# Antibody mutations against an intein splicing region

The target is an intein N-terminal splicing region from Cytophagales.

Target sequence: MIRYIFSALLLLLASSTYAQNIQELEKRNGFKDIELGSMADSVKGSKVKKEFKEKDLYPAKLYTVEHPDYEKIGEVRVKEIELKSYKDLIYEIKVLTDKDPRLMKALESLFGKADYDMKNQLYFWKSDRIILKFKATGKNFLELEYSSPVVRNMMKDDKEQKVDDIANDL

Starting antibody Fv, numbered sequentially along each chain: VH: QVQLVQSGAEVKKPGASVKVSCKASGYSFLDHFMHWVRQAPGQGLEWMGRIIVVSGHTKYAPRLQDRVTMTRDTSTSTVYMELSSLRSEDTAVYYCARERGHTLDYWGQGTTVTVSS VL: DVVMTQSPLSLPVTLGQPASISCKSSQSLVFSEDGTLLNWFQQRPGQSPRRLIYWADNRASGVPDRFSGSGSGTDFTLKISRVEAEDVGVYYCMQSIQLPWTFGQGTRLEIK

Here is the predicted structure of the unmutated complex.
């Protein structure tokens, strides 16, 4: 009885050592040299596509990115890169690729096993600083989405200061 | 309670450098930008630059970009401003100020830098 | 760069009387439907600047209600409905729509 409990405890400890490698994801902080929280206008080959309101509230800009340095991930072809910015800071990087099962294997070798979101049918890696999502899109493509909780929190906080001023005056 | 506490007064000779620190507390350091603003004696306010704390990216006033460097240490919640090749006209009080919602809501106490021969 | 012009630069006022300070920008400060990025700061003698007004007309926490901001586009006004002795100091407007951020020259408010 004690020997089986000890063995079960070792398996639980061993399984916890295969958790997500969030430090590597946070160290990279984006796709190639395109980093979350950096200036969207400084990205090689970026062009403003449109201005919009994120969630109908937050003024933002959408960019396309075209540059030879971003055409492949190893042997996997990149079809499209889009950036979203708030206050000129990148808060979302979307990378569309050809379908290739080696892409998920590479992502898991870097960042550990993905979690699965059943409702939205996507895989993800998450911390307080960066969220990476991976899904199939259409019948022939894969999508990587890097997003910054930090810049997104800034959007919300920037809008909420009037409420905070009322609360502080109570 | 948001606090910005700056390093103490400095006296420097022309041609030297000065590095002023600004330690932040009472808020999520990575979620806000930090600005530096200076004020020469009897003069108005001059914007010097801004650091995006989460990434370390900076933007400087064109008049100063050759001589100013802003950095941060996320482990100590501290922002630094270094001004090199000091001149007598750099004599001023130097302020750090926190950005929230495209405005400066909290200011440090100021650091007097005196440049004299 | 956006040029910010304040008037008057010196403003002697009798205690209990209203005061009004003008700030004009060389280009529009409208950021969105929700915000015009014009700020007002007060600097009392020997002190750091203190935020009074943000987004043209929002009074910051702890600022007395005798202070109000108004204006749109390029023309802005800070008003003090009844000047008190503690209001002595220099008042600055600042635009925050684009870098470099720029201040007005300052308006020195004095009790006459």

Nothing here is measured: every structure and every effect on binding is a prediction.

## 1. Light S61H

True or false: the light S61H mutant is predicted to outperform its parent, the starting design. False, it falls far short. In CDR-L2, Ser61 rests against target Asp165 and hydrogen-bonds to target Asp169. The mutant cannot be placed reliably, but a bulky ring plausibly fits this helical surface less well than a small hydroxyl.

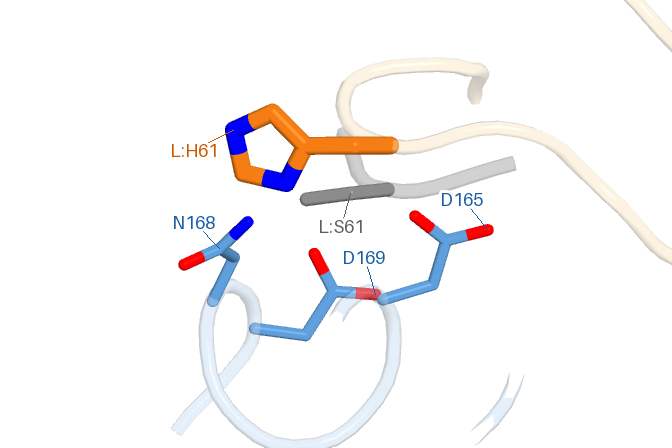
Light S61H, with the old side chain in gray, the new in orange, and target Asp165, Asn168 and Asp169 in blue. Here and below, any dashes link polar atoms that lie close in one sampled model; only those that persist from model to model count as bonds in the text.

## 2. Light F31S

Is predicted binding lower or higher after light F31S? Much lower. Phe31 of CDR-L1 lies against Pro59 in a target loop, and with serine no dependable binding arrangement emerges. Aromatic rings pair well with proline, and serine is probably too small and polar to substitute.

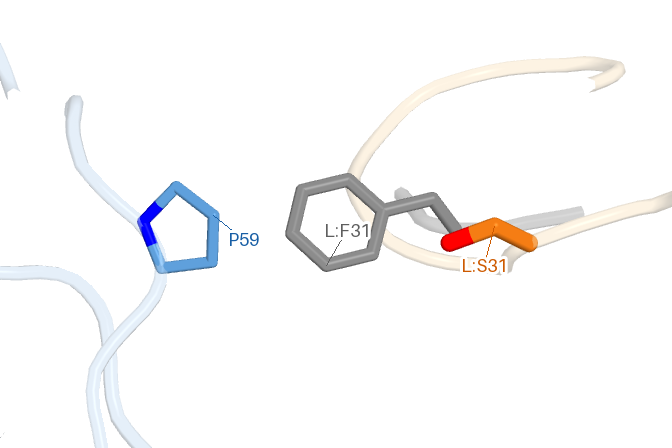
Light F31S beside target Pro59.

## 3. Light E33R

Does light E33R strengthen or weaken the modelled complex? It weakens it greatly. Glu33 in CDR-L1 forms a salt bridge with Lys53 in a target loop. The mutant's position is uncertain, but reversing the charge presumably turns attraction into repulsion.

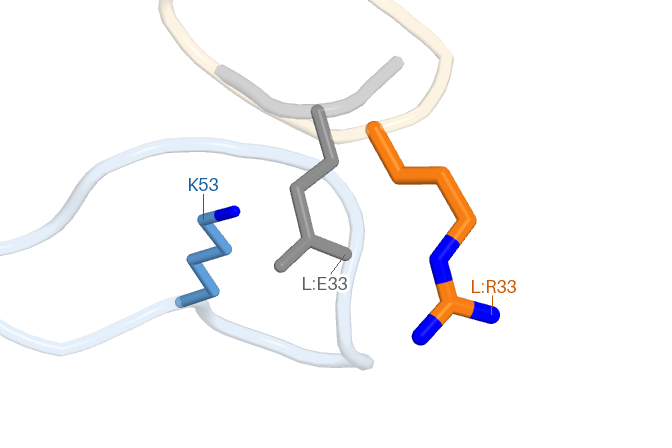
Light E33R with target Lys53.

## 4. Heavy H102D

Up, down or flat: predicted binding after heavy H102D? Sharply down. His102 in CDR-H3 leans on target Lys87, and the mutant has no well-defined fit. Although aspartate might attract a lysine, heavy Glu99 already pairs with this one, so the ring's packing may matter more than a second negative charge.

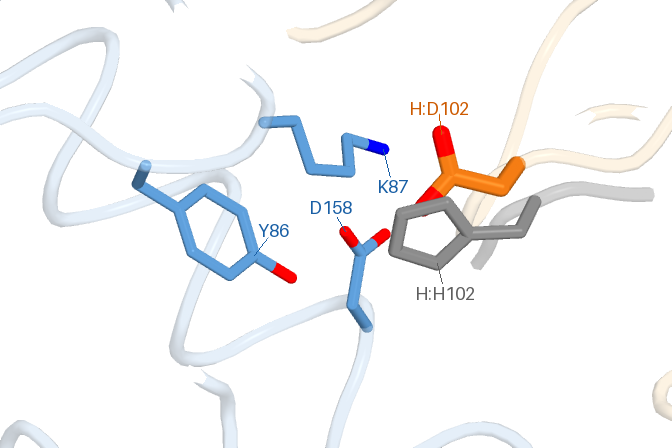
Heavy H102D near target Tyr86, Lys87 and Asp158.

## 5. Light Y54H

True or false: light Y54H is expected to bind better than the parent. False, it does worse. Framework residue Tyr54 covers Gln161 and Asp165 on a target helix and hydrogen-bonds to the latter. Histidine's contacts are unresolved, though its shorter side chain may not span the same surface.

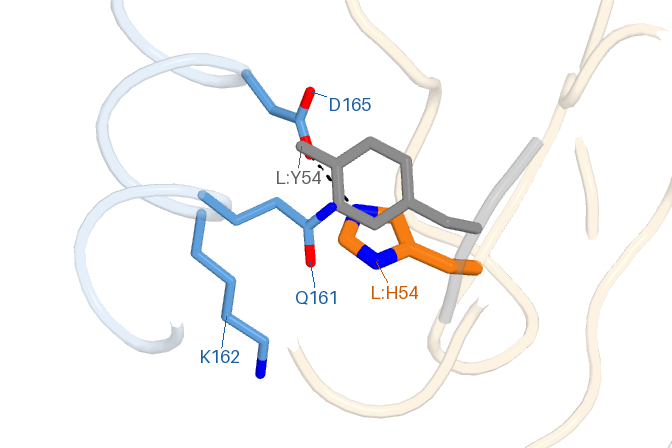
Light Y54H alongside target Gln161, Lys162 and Asp165.

## 6. Light E33K

Is computed binding lower or higher with light E33K? Far lower. The mutation removes the acid that pairs with target Lys53, and no convincing complex results. Lysine and arginine differ in shape yet fare alike here, which points to their shared positive charge as the problem.

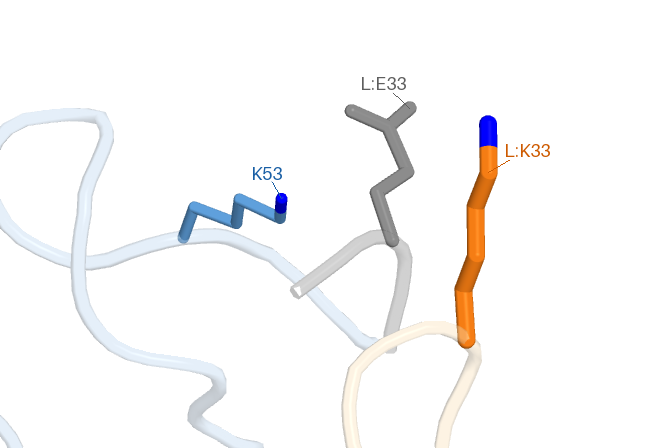
Light E33K with target Lys53.

## 7. Heavy V54L

Does heavy V54L strengthen or weaken the predicted complex? It strengthens it, and this mutant becomes the parent. Valine and leucine at this CDR-H2 position both touch Val150 on a target helix, but the longer leucine may fill the hydrophobic contact better. Nearby, heavy His57 gains packing against target Met39.

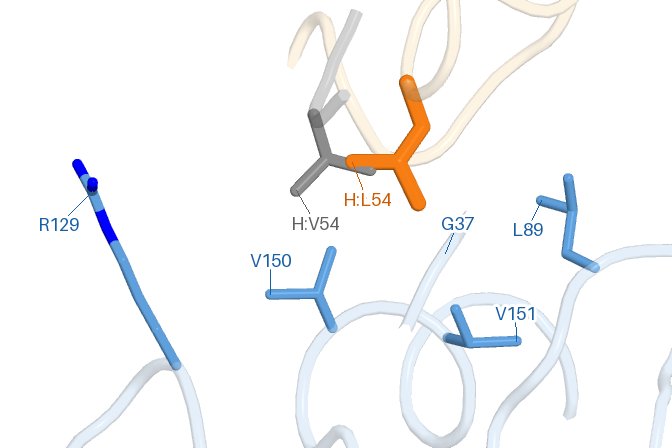
Heavy V54L among target Gly37, Leu89, Arg129, Val150 and Val151.

## 8. Heavy H57G

Up, down or flat: expected binding after heavy H57G? Down, by a wide margin. His57 in CDR-H2 sits against target Met39, and the mutant cannot be positioned with confidence. Glycine leaves no side chain for that contact and may also make the antibody loop more flexible.

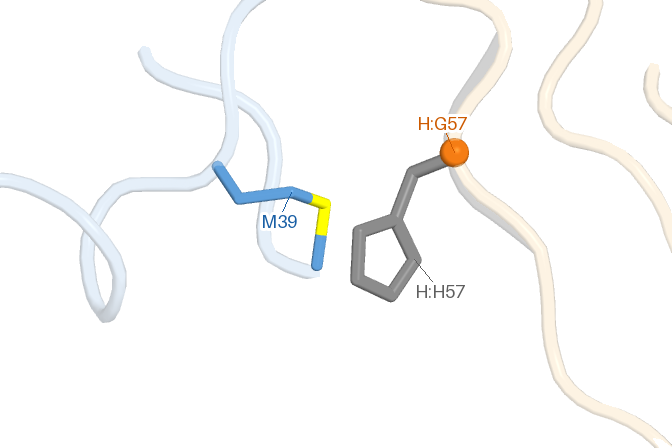
Heavy H57G laid onto the parent's pose, beside target Met39.

## 9. Heavy S55N

True or false: heavy S55N is predicted to bind better than the parent. True, and it is carried forward with heavy V54L. Ser55 in CDR-H2 only grazes target Gly37 and Leu89, whereas asparagine hydrogen-bonds to the backbone of that glycine. Its longer side chain seems to bring a polar group within reach of the target loop.

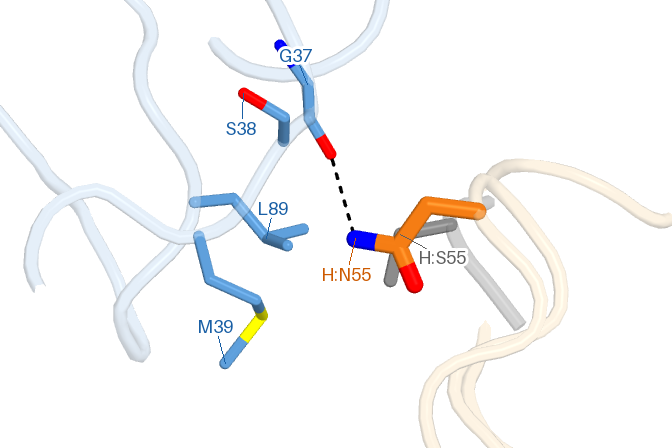
Heavy S55N near target Gly37, Ser38, Met39 and Leu89.

## 10. Heavy R100N

Is modelled binding lower or higher after heavy R100N? Much lower. From CDR-H3, Arg100 forms salt bridges with target Asp157 and Asp164 and hydrogen-bonds to the former's backbone. It also holds target Gln161 through packing and a backbone hydrogen bond. The mutant yields no trustworthy structure, probably because asparagine lacks the charge and reach for this acidic helix.

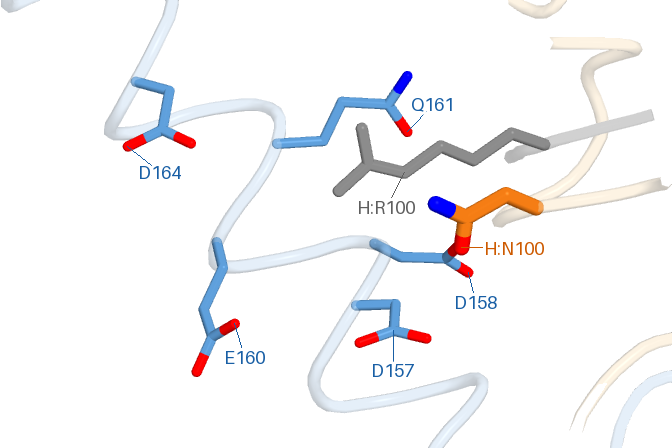
Heavy R100N with target Asp157, Asp158, Glu160, Gln161 and Asp164.

## 11. Light N58Q

Does light N58Q strengthen or weaken the computed complex? It does neither to any clear degree, so the parent stays. Asn58 in CDR-L2 rests on target Lys162, and glutamine does the same. Lengthening the amide side chain apparently adds nothing useful.

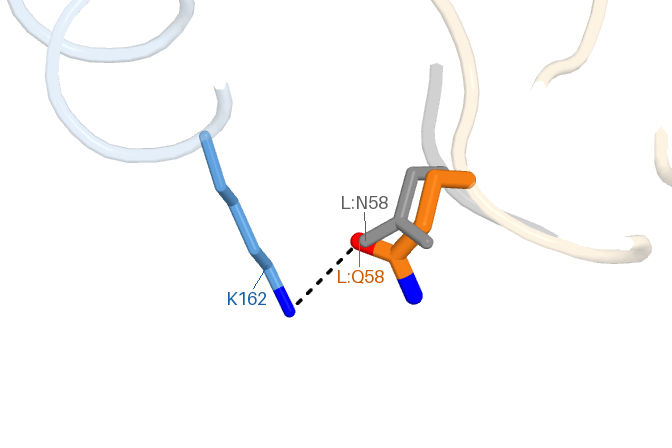
Light N58Q beside target Lys162.

## 12. Heavy D31I

Up, down or flat: predicted binding after heavy D31I? Strongly up, and the mutation joins heavy V54L and S55N in the parent. Asp31 in CDR-H1 merely brushes target Val150, Asn153 and Met154, while isoleucine settles against target Val150, Met154 and Asp157. A hydrophobic side chain probably suits this partly nonpolar helical patch better than an acid, especially with a target aspartate close by. Elsewhere, light Ser32 gains contact with target Pro59, and light Asp34 and Trp55 with target Tyr58.

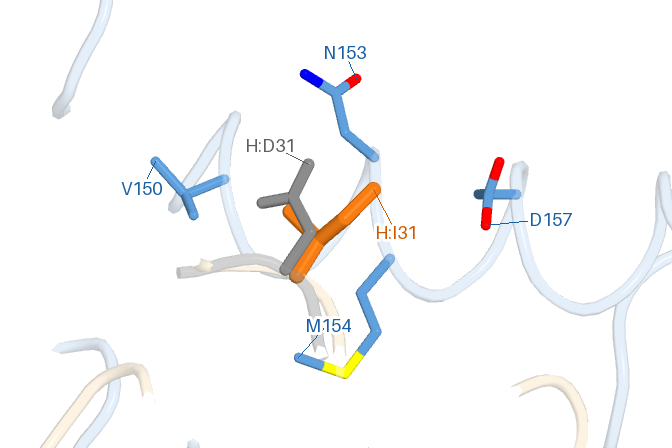
Heavy D31I among target Val150, Asn153, Met154 and Asp157.

## 13. Light E33Y

True or false: light E33Y is expected to outperform the parent. False, it underperforms. Tyrosine lies against target Lys53 but cannot keep glutamate's salt bridge, suggesting that packing is an incomplete substitute for charge pairing here. Light Ser32 also loses target Pro59, and light Asp34 and Trp55 lose target Tyr58. In exchange, light Trp55 meets target Lys162 and heavy Arg100 gains a backbone hydrogen bond to target Gln161.

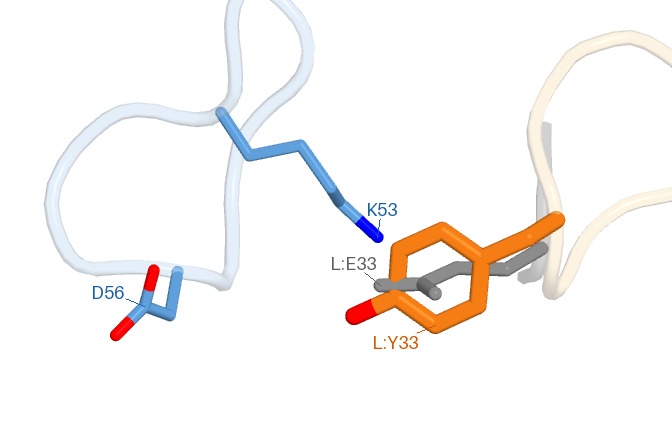
Light E33Y near target Lys53 and Asp56.

## 14. Heavy H32R

Is predicted binding lower or higher after heavy H32R? Far lower. His32 in CDR-H1 hydrogen-bonds to target Asp157, while arginine forms salt bridges with target Asp157 and Asp158. Contacts elsewhere shift just as with light E33Y, including the losses at target Tyr58 and Pro59. Those losses may contribute, but the contacts do not explain so large a drop.

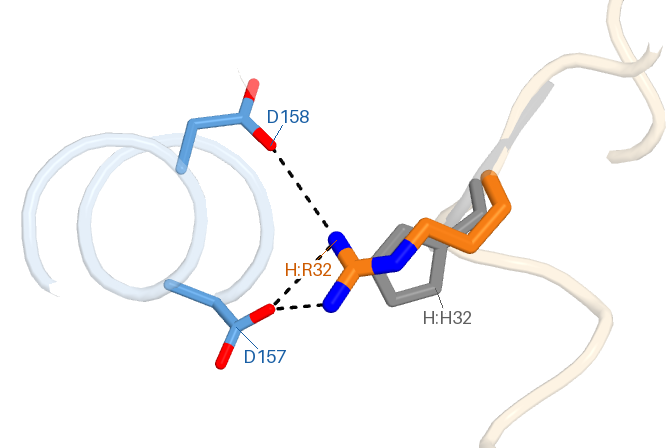
Heavy H32R with target Asp157 and Asp158.

## 15. Light N58K

Does light N58K strengthen or weaken the modelled complex? Neither: the two essentially tie, and the parent is kept. In this parent, light Asn58 hardly reaches target Lys162, and lysine finds no lasting target contact. There seems to be little to lose at this position.

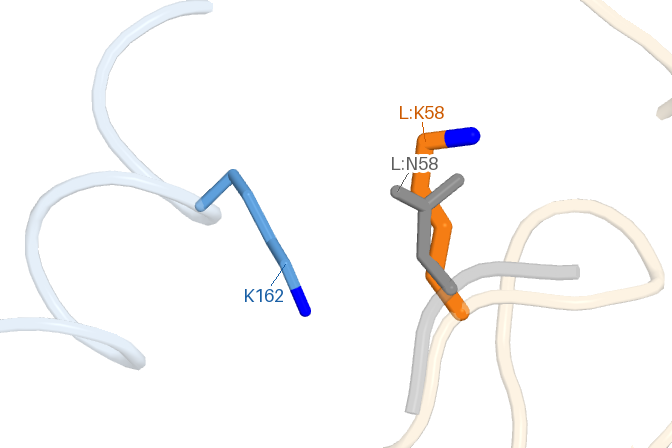
Light N58K beside target Lys162.

## 16. Heavy T103I

Up, down or flat: computed binding after heavy T103I? Down. Thr103 in CDR-H3 only skims target Gln161. Isoleucine makes fuller contact with it, and light Trp55 picks up target Lys162. However, heavy His102 loses target Lys87, light Ser32 loses target Pro59, and light Asp34 loses target Tyr58. The added bulk may gain local packing at the expense of the wider fit.

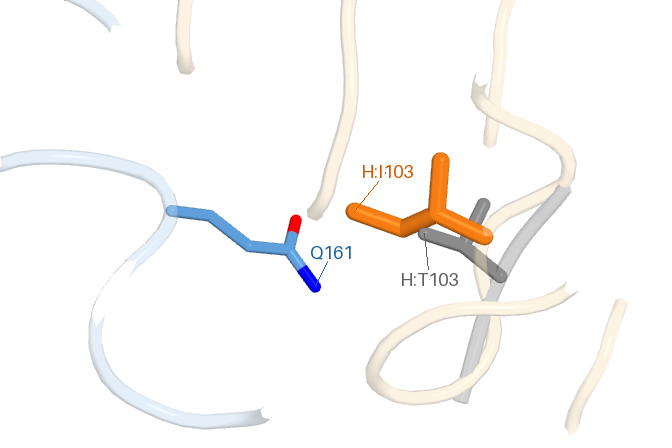
Heavy T103I next to target Gln161.

## The resulting design and what the target favors

The best design carries heavy D31I, V54L and S55N. It is predicted to bind far better than the start, and its interface is modelled with confidence.

Final sequence: VH: QVQLVQSGAEVKKPGASVKVSCKASGYSFLIHFMHWVRQAPGQGLEWMGRIIVLNGHTKYAPRLQDRVTMTRDTSTSTVYMELSSLRSEDTAVYYCARERGHTLDYWGQGTTVTVSS VL: DVVMTQSPLSLPVTLGQPASISCKSSQSLVFSEDGTLLNWFQQRPGQSPRRLIYWADNRASGVPDRFSGSGSGTDFTLKISRVEAEDVGVYYCMQSIQLPWTFGQGTRLEIK

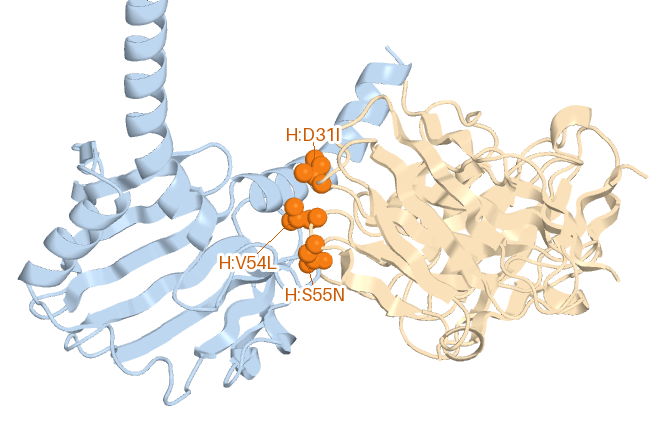
The whole final complex, with the target in pale blue, the antibody in pale orange, and heavy D31I, V54L and S55N as orange spheres.

The predictions favor hydrophobic side chains around target Val150 and Met154: isoleucine at heavy 31 above all, and leucine at heavy 54. At the neighboring target loop, they favor heavy Asn55 for a hydrogen bond to the Gly37 backbone and heavy His57 for packing against Met39.

They also favor complementary charges, with heavy Arg100 facing target Asp157 and Asp164, and light Glu33 facing target Lys53. Rings appear worth keeping at light Phe31 against target Pro59, heavy His102 against target Lys87, and light Tyr54 against target Gln161 and Asp165. So do heavy His32, for its hydrogen bond, and the small light Ser61. Light 58 tolerates both substitutions tried.

The predictions argue against a positive charge at light 33, against shortening these key side chains, and against the bulkier replacements tried at light 61, heavy 32 and heavy 103. They favor new contacts that leave the rest of the interface in place.